# Reading a Thioredoxin Interface, One Mutation at a Time

The target is thioredoxin.

Target sequence: MSELIQEIIGEEEFNNALSGDMPVVVDFWATWCGPCRMQAPILEEFAKEAQGKAKVVKVDVDENEAIAAKYNIMSIPTLMVFKNGESAEKSVGLTSAAKLSEMVLKHV

Starting antibody Fv, VH then VL, each numbered sequentially from its first residue: VH: QVQLVQSGAEVKKPGSSVKVSCKASGGTYKAYIISWVRQAPGQGLEWMGSINDYNGITNYAQKFQGRVTITADESTSTAYMELSSLRSEDTAVYYCARVHIGRFQHWGQGTLVTVSS VL: DIQMTQSPSSVSASVGDRVTITCRASQGVDFLLNWYQQKPGKAPKLLIYAAGFLYSGVPSRFSGSGSGTDFTLTISSLQPEDFATYYCQQYQEGTTFGQGTKVEIK

This is the structural model for those sequences.
């Protein structure tokens, strides 16, 4: 797990992570999710490239049921981009590096 | 643990409507997705629709689109399902359930709705 | 709509028997499939999620397998409390339950 990617525990930490003016990429995942494992290296590479421009966090849906419900997460992996504390982009299923970059660059 | 308690059994005439309630209590639960599933006597489970309590977004099964309305009152932790233009084939037990990532983990006790003339 | 077809519709079995129930989706649902047990007069109970993971408190004699369109629930050694109706359920697109499989005492 990269030190560039924060693992969220609870709503307070999640809301704090969304604060500020940078876009925040949120990966909703779980340990039983095979495609989520494939998503991880894509996120790690993106986090390196986006330092200072975007934040990347992960939310384990089984450890954060209230957050998953709040954002209507119905399947995983799901990536969301937040800007100014609000949802701006959503991609359900394994998200390619190209699509991830496109989603985030709209809000940089 | 979360408990879902539903309103009592109802007997309705054809053409009328029924509104079933589902109250959540217990645990540290603050937000939930509630689905409604019905089961006619001797038949299988039939998903009707859902509501996200945080934002009010609903999804309805195509079969029930136009006849079902699902609502929620966060202040009372209660969801409601209203089915209109009732017919005899709507006779069923109606369940509410809390859903987490497609899993129906907690179910109410069920509400029998009987539609008869 | 994704339709779920279970087979058999019923099975008559004895305590100790191995019971296998299948579920077929009309379209691919990846691993997004759950299994439920329902006893008469009771709400369903979740047994298996994500095709093969046991829900908390479920005995290890229950197992699930499959992906895509074809899924199996297996009870390795049937116990008296396992006589019930079993449902599969997909959540790839909306929610759809199978028709159910009734496991009866022989």
């Amino acid at each position: 797990m990269s030190e560039l990617i924060q693992e969220i525990i609870g709503e307070e930490e999640f809301n704090n992570a969304l604060s500020g003016d940078m876009p925040v990429v949120v990966d909703f995942w779980a340990t039983w999710c095979g495609p989520c494992r494939m998503q991880a290296p894509i996120l790690e590479e993106f986090a390196k490239e986006a330092q200072g421009k975007a934040k990347v966090v992960k939310v384990d849906v089984d450890e954060n049921e209230a957050i998953a419900a709040k954002y209507n997460i119905m399947s995983i992996p799901t990536l969301m981009v937040f800007k100014n504390g609000e949802s701006a982009e959503k991609s359900v299923g394994l998200t390619s590096a190209a699509k991830l970059s496109e989603m985030v660059l709209k809000h940089v | 643990q979360v408990q879902l308690v539903q309103s009592g059994a109802e007997v309705k005439k054809p053409g009328s409507s029924v509104k079933v309630s589902c109250k959540a209590s217990g645990g540290t639960y603050k937000a939930y997705i509630i689905s409604w599933v019905r089961q006619a006597p001797g038949q299988g489970l039939e998903w009707m629709g859902s509501i996200n309590d945080y934002n009010g977004i609903t999804n309805y099964a195509q079969k029930f689109q136009g006849r079902v309305t699902i609502t929620a009152d966060e202040s009372t932790s209660t969801a409601y399902m209203e089915l209109s233009s009732l017919r005899s084939e709507d006779t069923a037990v109606y369940y509410c359930a809390r859903v987490h990532i497609g899993r129906f983990q907690h179910w109410g006790q069920g509400t029998l709705v009987t539609v008869s003339s | 709509d994704i339709q779920m077809t279970q087979s058999p519709s019923s099975v008559s079995a004895s305590v100790g028997d191995r019971v296998t129930i299948t579920c077929r989706a009309s379209q691919g649902v990846d691993f997004l499939l759950n299994w439920y047990q329902q006893k008469p007069g009771k709400a369903p109970k979740l047994l298996i999620y994500a095709a093969g993971f046991l829900y908390s408190g479920v005995p290890s004699r229950f197992s699930g397998s499959g992906s895509g369109t074809d899924f199996t629930l297996t009870i390795s050694s049937l116990q008296p409390e396992d006589f019930a109706t079993y449902y599969c359920q997909q959540y790839q697109e909306g929610t759809t339950f199978g028709q159910g499989t009734k496991v009866e005492i022989k």

The structures here are computed models, and whether each change helps or hurts binding is likewise a computational prediction that no experiment has confirmed.

## CDR-H2, CDR-L3 and the Trp32 surface

Round 1 combines p.Tyr54Phe in VH with p.Tyr91Trp in VL. VH Tyr54, in CDR-H2, hydrogen-bonds to the target's Glu11 and lies against its Lys70. VL Tyr91, in CDR-L3, makes only slight contact with target Trp32 and Met74.

The pair is predicted to be helpful, and both mutations are carried forward. VH Phe54 gives up the hydrogen bond to Glu11 but now contacts target Ala69 as well as Lys70. VL Trp91 settles against target Trp32 and Ser75, and VH Ile101 also gains contact with Trp32. The larger aromatic surface of tryptophan probably contributes, though the two mutations were not tested apart.

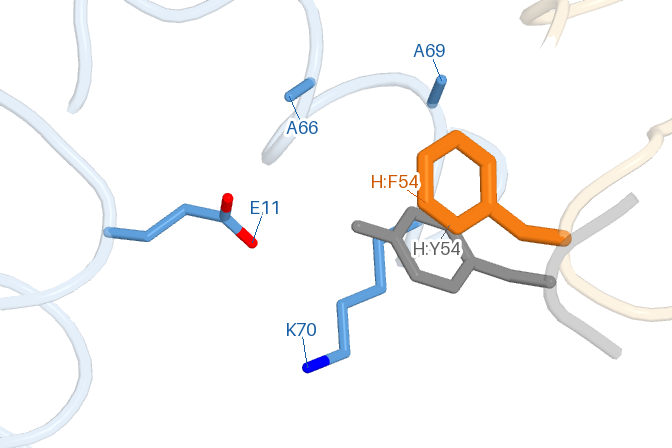
Close-up of p.Tyr54Phe in VH, with the old side chain in gray, the new one in orange and target residues Glu11, Ala66, Ala69 and Lys70 in blue. Each close-up shows one of several predicted models, with close polar atoms joined by dashes; some don't hold up in repeat predictions, and the text doesn't count them.

Round 2 stays in VL with p.Phe31Tyr + p.Tyr49Arg. Phe31, in CDR-L1, rests on target Trp32, Cys33 and Pro35. Tyr49, a framework residue, touches Trp32.

This combination is expected to reduce affinity, so the running best stays as it was. VL Tyr31 keeps Trp32 and Pro35 and adds a hydrogen bond to the backbone of target Ile76, but loses Cys33. VL Arg49 still touches Trp32. Meanwhile, VL Trp91 trades its contact with Trp32 for a hydrogen bond to the backbone of Met74. One plausible cost is replacing an aromatic ring with a charged chain at position 49, but the pair leaves that unproven.

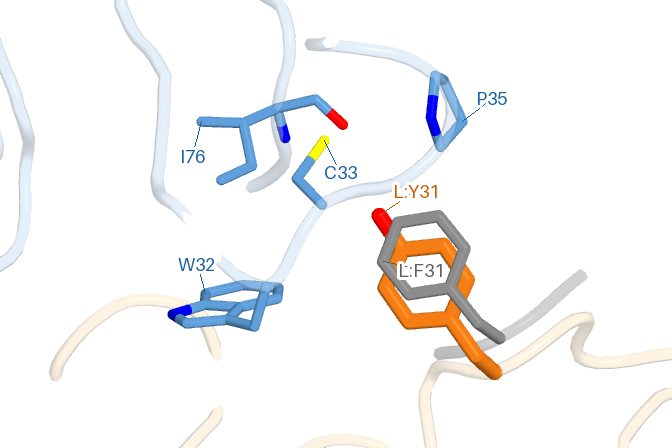
Close-up of p.Phe31Tyr in VL, with target residues Trp32, Cys33, Pro35 and Ile76.

## The center of the VH surface: CDR-H2 and CDR-H3

Round 3 tries p.Asn52Arg + p.Ile101Leu, both in VH. Asn52, in CDR-H2, hydrogen-bonds to the backbone of target Ala69 and to target Asn72. Ile101, in CDR-H3, sits against target Trp32, Val61 and Ile73.

The prediction is strongly harmful, and neither mutation is kept. The model no longer finds a dependable placement for the antibody, so there are no new contacts to interpret. Arginine is much larger than asparagine and carries a charge, which may disrupt the polar contacts at position 52. The part played by Leu101 cannot be separated out.

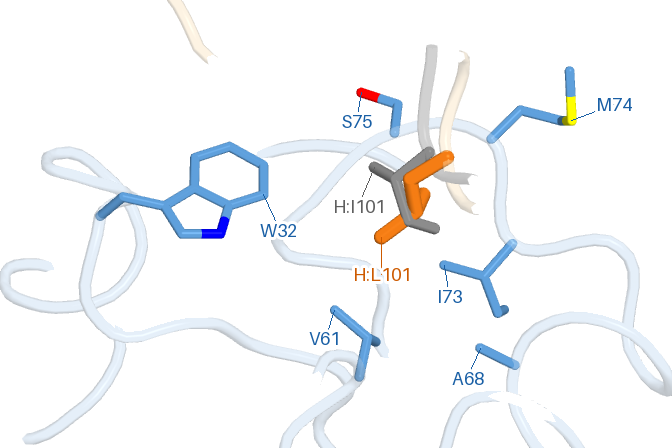
Close-up of p.Ile101Leu in VH, with target residues Trp32, Val61, Ala68, Ile73, Met74 and Ser75.

Round 4 returns to the same CDR-H3 position with a single mutation, p.Ile101Phe in VH. The isoleucine being replaced still contacts target Trp32, Val61 and Ile73.

Here the prediction is essentially neutral, and the running best keeps Ile101. Phe101 holds all three contacts and reaches target Met74, Ser75 and Ile76 too, while VH Tyr32 loses its contact with target Ala66. The wider contact of the bulky ring may be offset by that loss elsewhere.

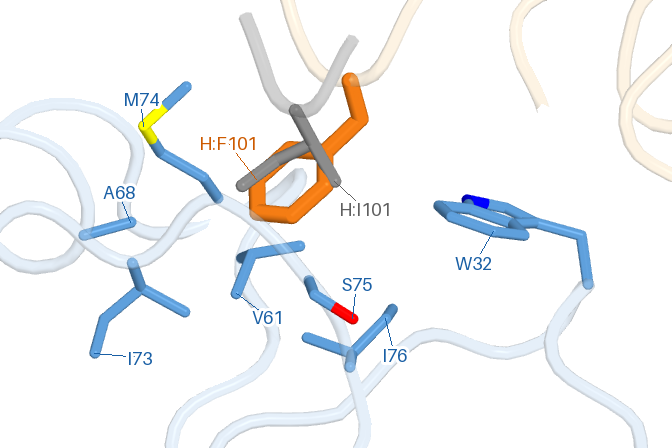
Close-up of p.Ile101Phe in VH, with target residues Trp32, Val61, Ala68, Ile73, Met74, Ser75 and Ile76.

Round 5 isolates the CDR-H2 position with p.Asn52Asp in VH. In the running best, Asn52 makes its hydrogen bonds to the Ala69 backbone and to Asn72 of the target.

This one substitution is predicted to be severely harmful, and Asn52 remains. Once again the model cannot place the antibody reliably. Aspartate is close to asparagine in size but negatively charged, so the likely inference is that this spot needs a neutral amide, not merely a small polar group.

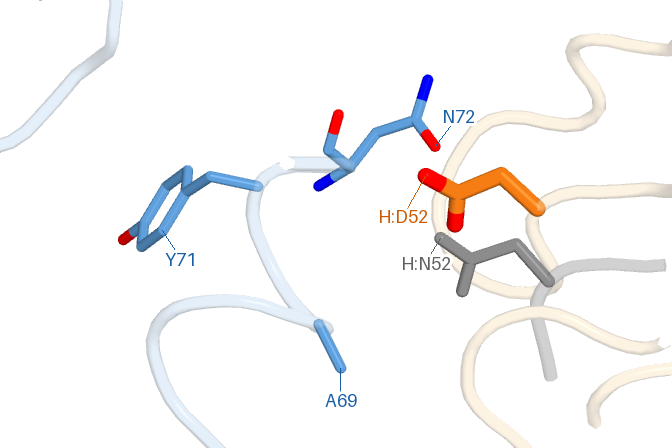
Close-up of p.Asn52Asp in VH, with target residues Ala69, Tyr71 and Asn72.

Round 6 pairs p.Phe54Lys in VH with p.Phe53Leu in VL. VH Phe54 lies on target Ala69 and Lys70. VL Phe53, in CDR-L2, lies on target Trp32.

Affinity is expected to be greatly reduced, and both phenylalanines stay. No trustworthy pose emerges, so the contacts of the new side chains are unknown. A lysine at VH position 54 would bring positive charge toward the target's own Lys70, a probable source of repulsion. Losing the aromatic ring at VL position 53 could also matter, and the pair does not divide the blame.

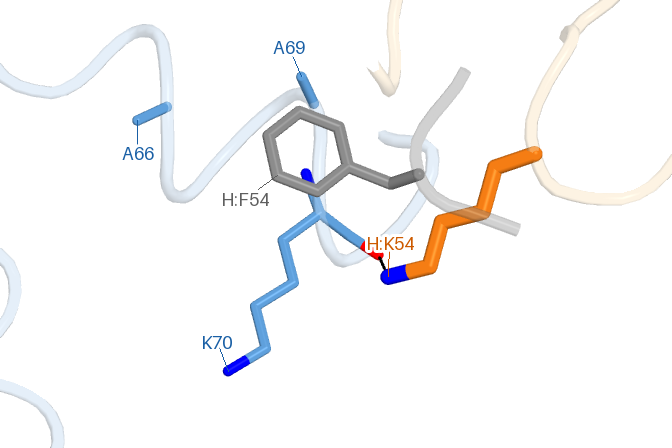
Close-up of p.Phe54Lys in VH, with target residues Ala66, Ala69 and Lys70.

## CDR-H1 and the helix beside it

Round 7 introduces two arginines into VH, p.Tyr32Arg + p.Ile57Arg. Tyr32, in CDR-H1, rests on target Ala66 and Ala69. Ile57, in CDR-H2, only grazes target Asn72.

The double mutation is predicted to be harmful, and the running best is unchanged. Arg32 retains just a faint contact with Ala69, Arg57 still only grazes Asn72, and the neighboring VH Phe54 loses Ala69. A charged side chain is probably a poor substitute for an aromatic ring over small, nonpolar alanines, although Arg57 may share responsibility.

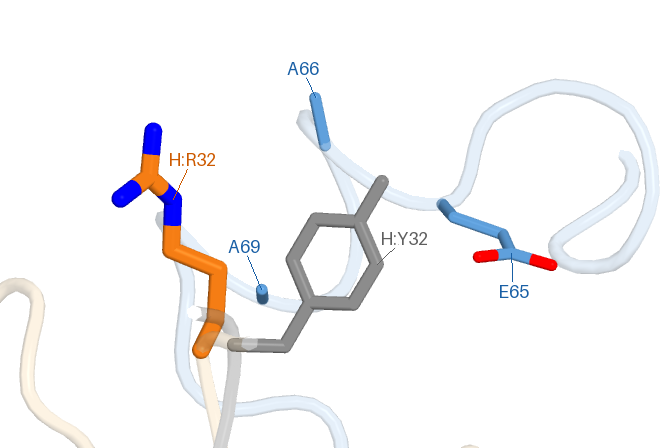
Close-up of p.Tyr32Arg in VH, with target residues Glu65, Ala66 and Ala69.

Round 8 moves to the tip of CDR-H2 with p.Phe54Met + p.Asn55Gly in VH. Phe54 covers target Ala69 and Lys70, while its neighbor Asn55 lightly touches target Lys70 and Asn72.

The change is expected to reduce affinity, so Phe54 and Asn55 are retained. Met54 keeps Lys70 but loses Ala69, and Gly55 has no lasting contact with the target. Glycine has no side chain to offer, and methionine lacks the aromatic ring; either could contribute.

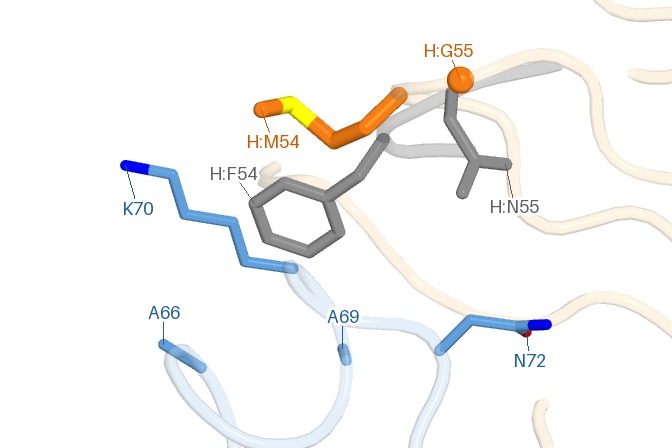
Close-up of p.Phe54Met + p.Asn55Gly in VH, with target residues Ala66, Ala69, Lys70 and Asn72.

Round 9 joins p.Ile33Asn in VH to p.Phe31Leu in VL. VH Ile33, in CDR-H1, makes slight contact with target Asn72 and Met74. VL Phe31 covers target Trp32, Cys33 and Pro35.

Together they are predicted to be harmful, and neither is adopted. VH Asn33 sits more firmly against Met74, and VH Asn52 gains packing contact with Asn72. VL Leu31, however, has only a weak touch on Trp32. Contacts from VH Tyr32 to Ala66 and VH Phe54 to Ala69 disappear, as does the salt bridge between VH Arg98 and target Glu65. Leucine's lack of an aromatic ring is a reasonable partial explanation, but not an isolated one.

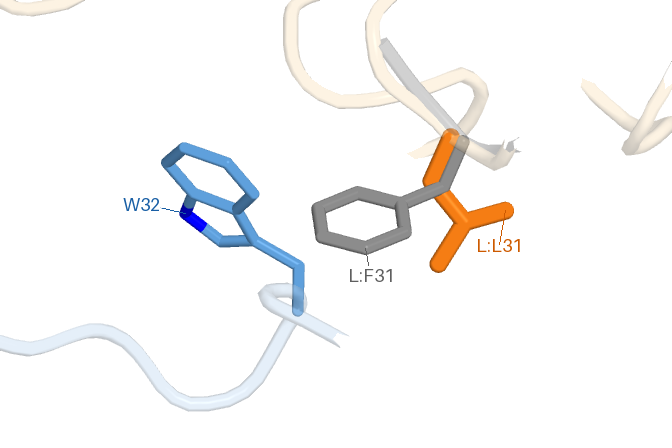
Close-up of p.Phe31Leu in VL, with the old binder laid onto the new pose and target residue Trp32 shown.

Round 10 alters charge at two VH positions, p.Lys30Asp + p.Gln105Arg. Neither Lys30, in CDR-H1, nor Gln105, in CDR-H3, has a steady contact with the target.

This pair is expected to enhance affinity and joins the running best. Arg105 forms a salt bridge with target Glu65, a favorable pairing of opposite charges that may account for some of the gain. Asp30 touches target Ala66 but also lies near Glu11, where like charges should repel. Around them, VH Ala31 reaches Lys70, VH Ile33 packs against Met74 and VH Arg103 contacts Trp32. In exchange, VH Tyr32 loses Ala66 and Ala69, and VH Phe54 loses Ala69.

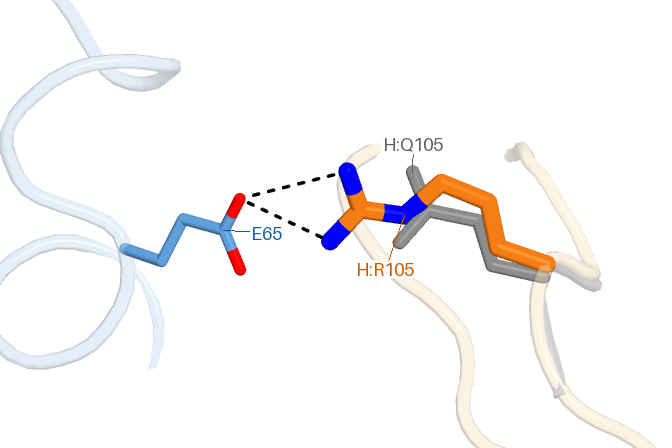
Close-up of p.Gln105Arg in VH, with target residue Glu65.

## The VL aromatics and the CDR-H3 loop

Round 11 changes two VL aromatics, p.Phe31Leu + p.Phe53Ser. Phe31 contacts target Trp32, Cys33 and Pro35, and Phe53 contacts Trp32.

The prediction is strongly harmful, and both phenylalanines remain. The modelled complex has no dependable arrangement from which to read new contacts. Both replacements remove an aromatic ring beside Trp32, which probably weakens this nonpolar surface, but their separate effects are unknown.

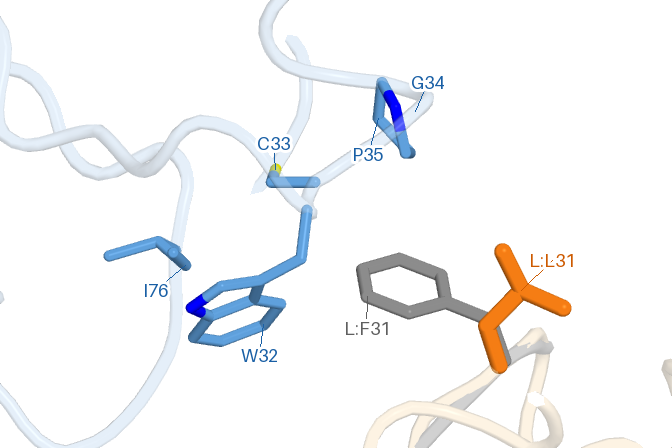
Close-up of p.Phe31Leu in VL, with the variant laid onto the earlier design's pose and target residues Trp32, Cys33, Gly34, Pro35 and Ile76.

Round 12 makes one change in CDR-H3, p.Val99Leu in VH. Val99 has no steady contact with the target.

The mutation is predicted to be helpful, and Leu99 is carried forward. Its own contact is only a light brush against target Met74, while VH Ile57 now packs against target Asn72. Leucine is slightly larger than valine and equally nonpolar, but these small changes do not fully explain the result.

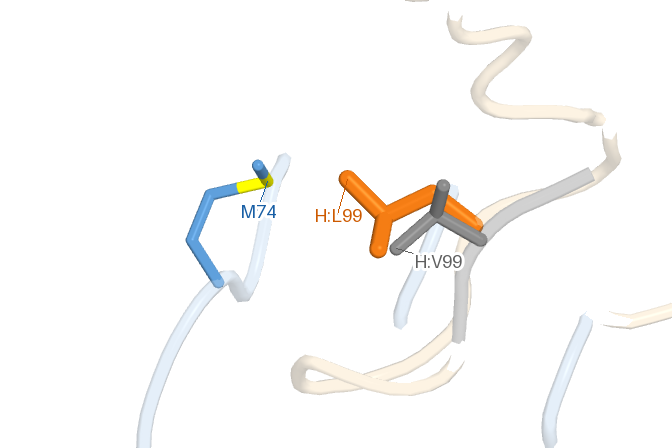
Close-up of p.Val99Leu in VH, with target residue Met74.

Round 13 tests p.Tyr49Phe in VL. This framework tyrosine lies against target Trp32.

The substitution is predicted to be harmless, with no clear gain, so Tyr49 stays. Phe49 makes the same contact with Trp32. The shared aromatic ring probably matters more here than tyrosine's hydroxyl.

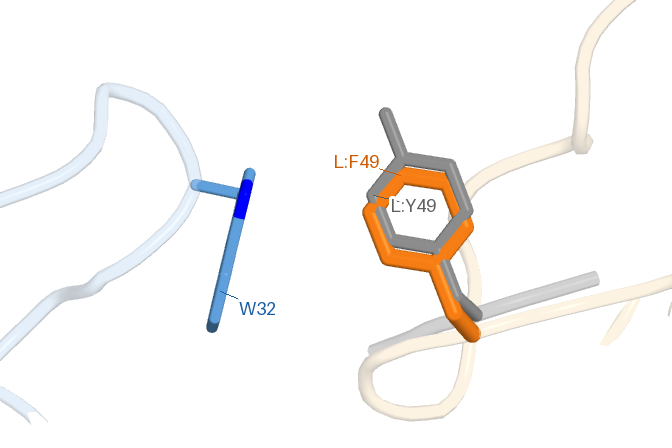
Close-up of p.Tyr49Phe in VL, with target residue Trp32.

## CDR-H1, CDR-L1 and CDR-H3 revisited

Round 14 is p.Asp30Thr in VH. Asp30 touches target Ala66 and sits close to the like-charged Glu11.

Little change in affinity is expected, and the running best keeps Asp30. Thr30 has no steady contact of its own. VH Phe54 regains Ala69, while VH Ile57 loses Asn72. Relief from the like charge may roughly balance the lost contacts.

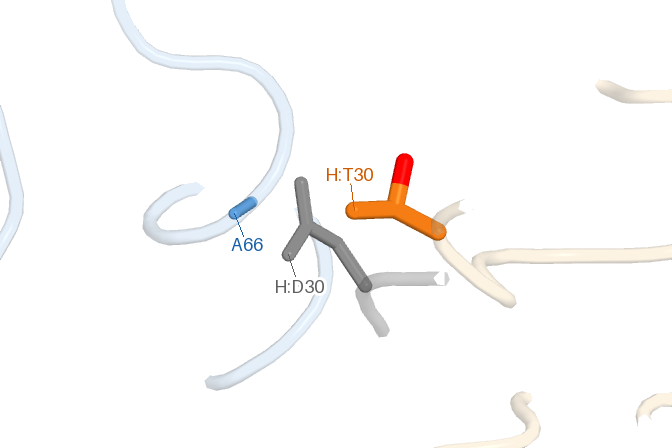
Close-up of p.Asp30Thr in VH, with target residue Ala66.

Round 15 combines p.Tyr29Ser in VH with p.Phe31Tyr in VL. VH Tyr29, in CDR-H1, has no steady target contact. VL Phe31 lies on target Trp32, Cys33 and Pro35.

The combination is predicted to be helpful, and both mutations enter the running best. VH Ser29 now contacts target Ala66, and VL Tyr31 preserves all three of its predecessor's contacts. The small serine may suit the space beside an alanine, while tyrosine keeps the aromatic character at VL position 31. Which mutation matters more is unresolved.

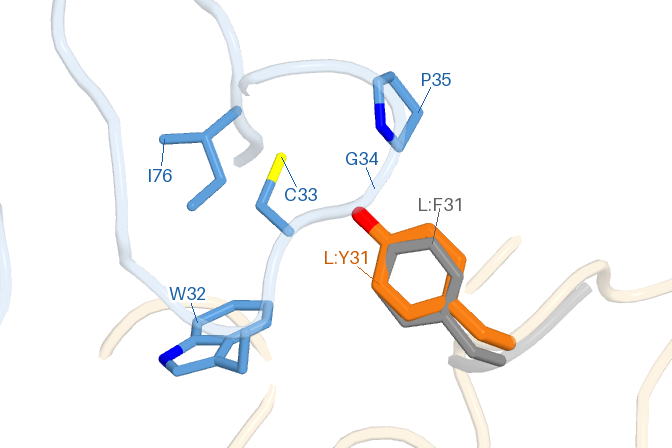
Close-up of p.Phe31Tyr in VL, with target residues Trp32, Cys33, Gly34, Pro35 and Ile76.

Round 16 revisits CDR-H3 with p.Ile101Met in VH. Ile101 now contacts target Trp32, Val61, Ile73, Met74 and Ile76.

The swap is predicted to be neutral, and Ile101 stays. Met101 maintains all five contacts, consistent with both side chains being nonpolar. Elsewhere, VH Arg103 loses Trp32 and VL Trp91 loses Ser75.

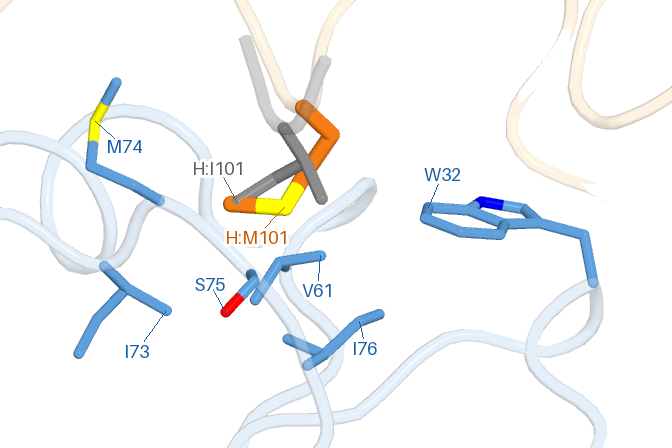
Close-up of p.Ile101Met in VH, with target residues Trp32, Val61, Ile73, Met74, Ser75 and Ile76.

## The complete interface

The overall best is the design from round 15. It carries p.Tyr29Ser + p.Lys30Asp + p.Tyr54Phe + p.Val99Leu + p.Gln105Arg in VH and p.Phe31Tyr + p.Tyr91Trp in VL, and its predicted affinity is far better than that of the start.

Final design, VH then VL: VH: QVQLVQSGAEVKKPGSSVKVSCKASGGTSDAYIISWVRQAPGQGLEWMGSINDFNGITNYAQKFQGRVTITADESTSTAYMELSSLRSEDTAVYYCARLHIGRFRHWGQGTLVTVSS VL: DIQMTQSPSSVSASVGDRVTITCRASQGVDYLLNWYQQKPGKAPKLLIYAAGFLYSGVPSRFSGSGSGTDFTLTISSLQPEDFATYYCQQWQEGTTFGQGTKVEIK

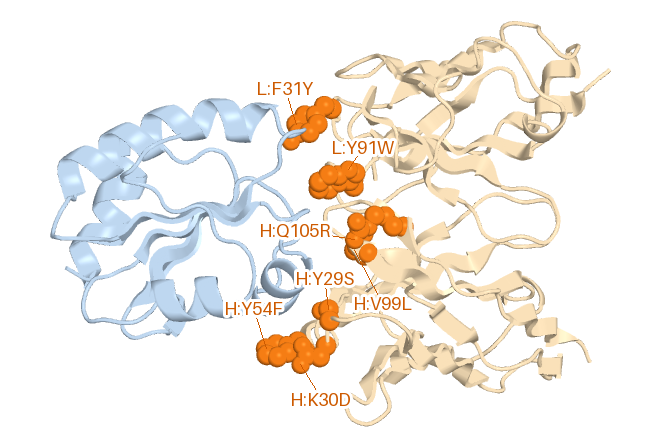
The whole final complex, with the target in pale blue, the binder in pale orange and the side chains that differ from the start as orange spheres.

## What this target wants from a binder

The predictions favor an aromatic VL surface around target Trp32. Tyr31, Tyr49, Phe53 and Trp91 all contact it, alongside Ala50. Position 49 accepts Tyr or Phe, and position 31 works with either in the running best. Leucine at 31, or leucine or serine at 53, appears only in harmful pairs, so avoiding them is sensible but not proven for each alone.

On VH, Asn52 has the clearest requirement: a neutral amide that bonds to the Ala69 backbone and Asn72. Aspartate alone is predicted to be severely harmful, and arginine fails in a pair. Position 101 needs a nonpolar side chain facing Trp32, Val61 and Ile73; Ile, Phe and Met perform similarly, while Leu was tested only beside Arg52. At position 54, the predictions favor an aromatic residue near Lys70 and advise against lysine, though every test there was paired.

The target's acidic residues invite positive charge. In the final model, Arg105 pairs with Glu65 and Arg103 with Asp62, while His100 hydrogen-bonds to Asp62 and the Val61 backbone. Arg103 and His100 were never varied, so their importance is inferred from contacts alone.

CDR-H1 offers more freedom at position 30, where Asp and Thr are predicted to be equivalent. Ser29 is a reasonable choice beside Ala66, but its benefit is not isolated. Leu99 is favored by a single-mutation test, even though its contacts leave the reason uncertain.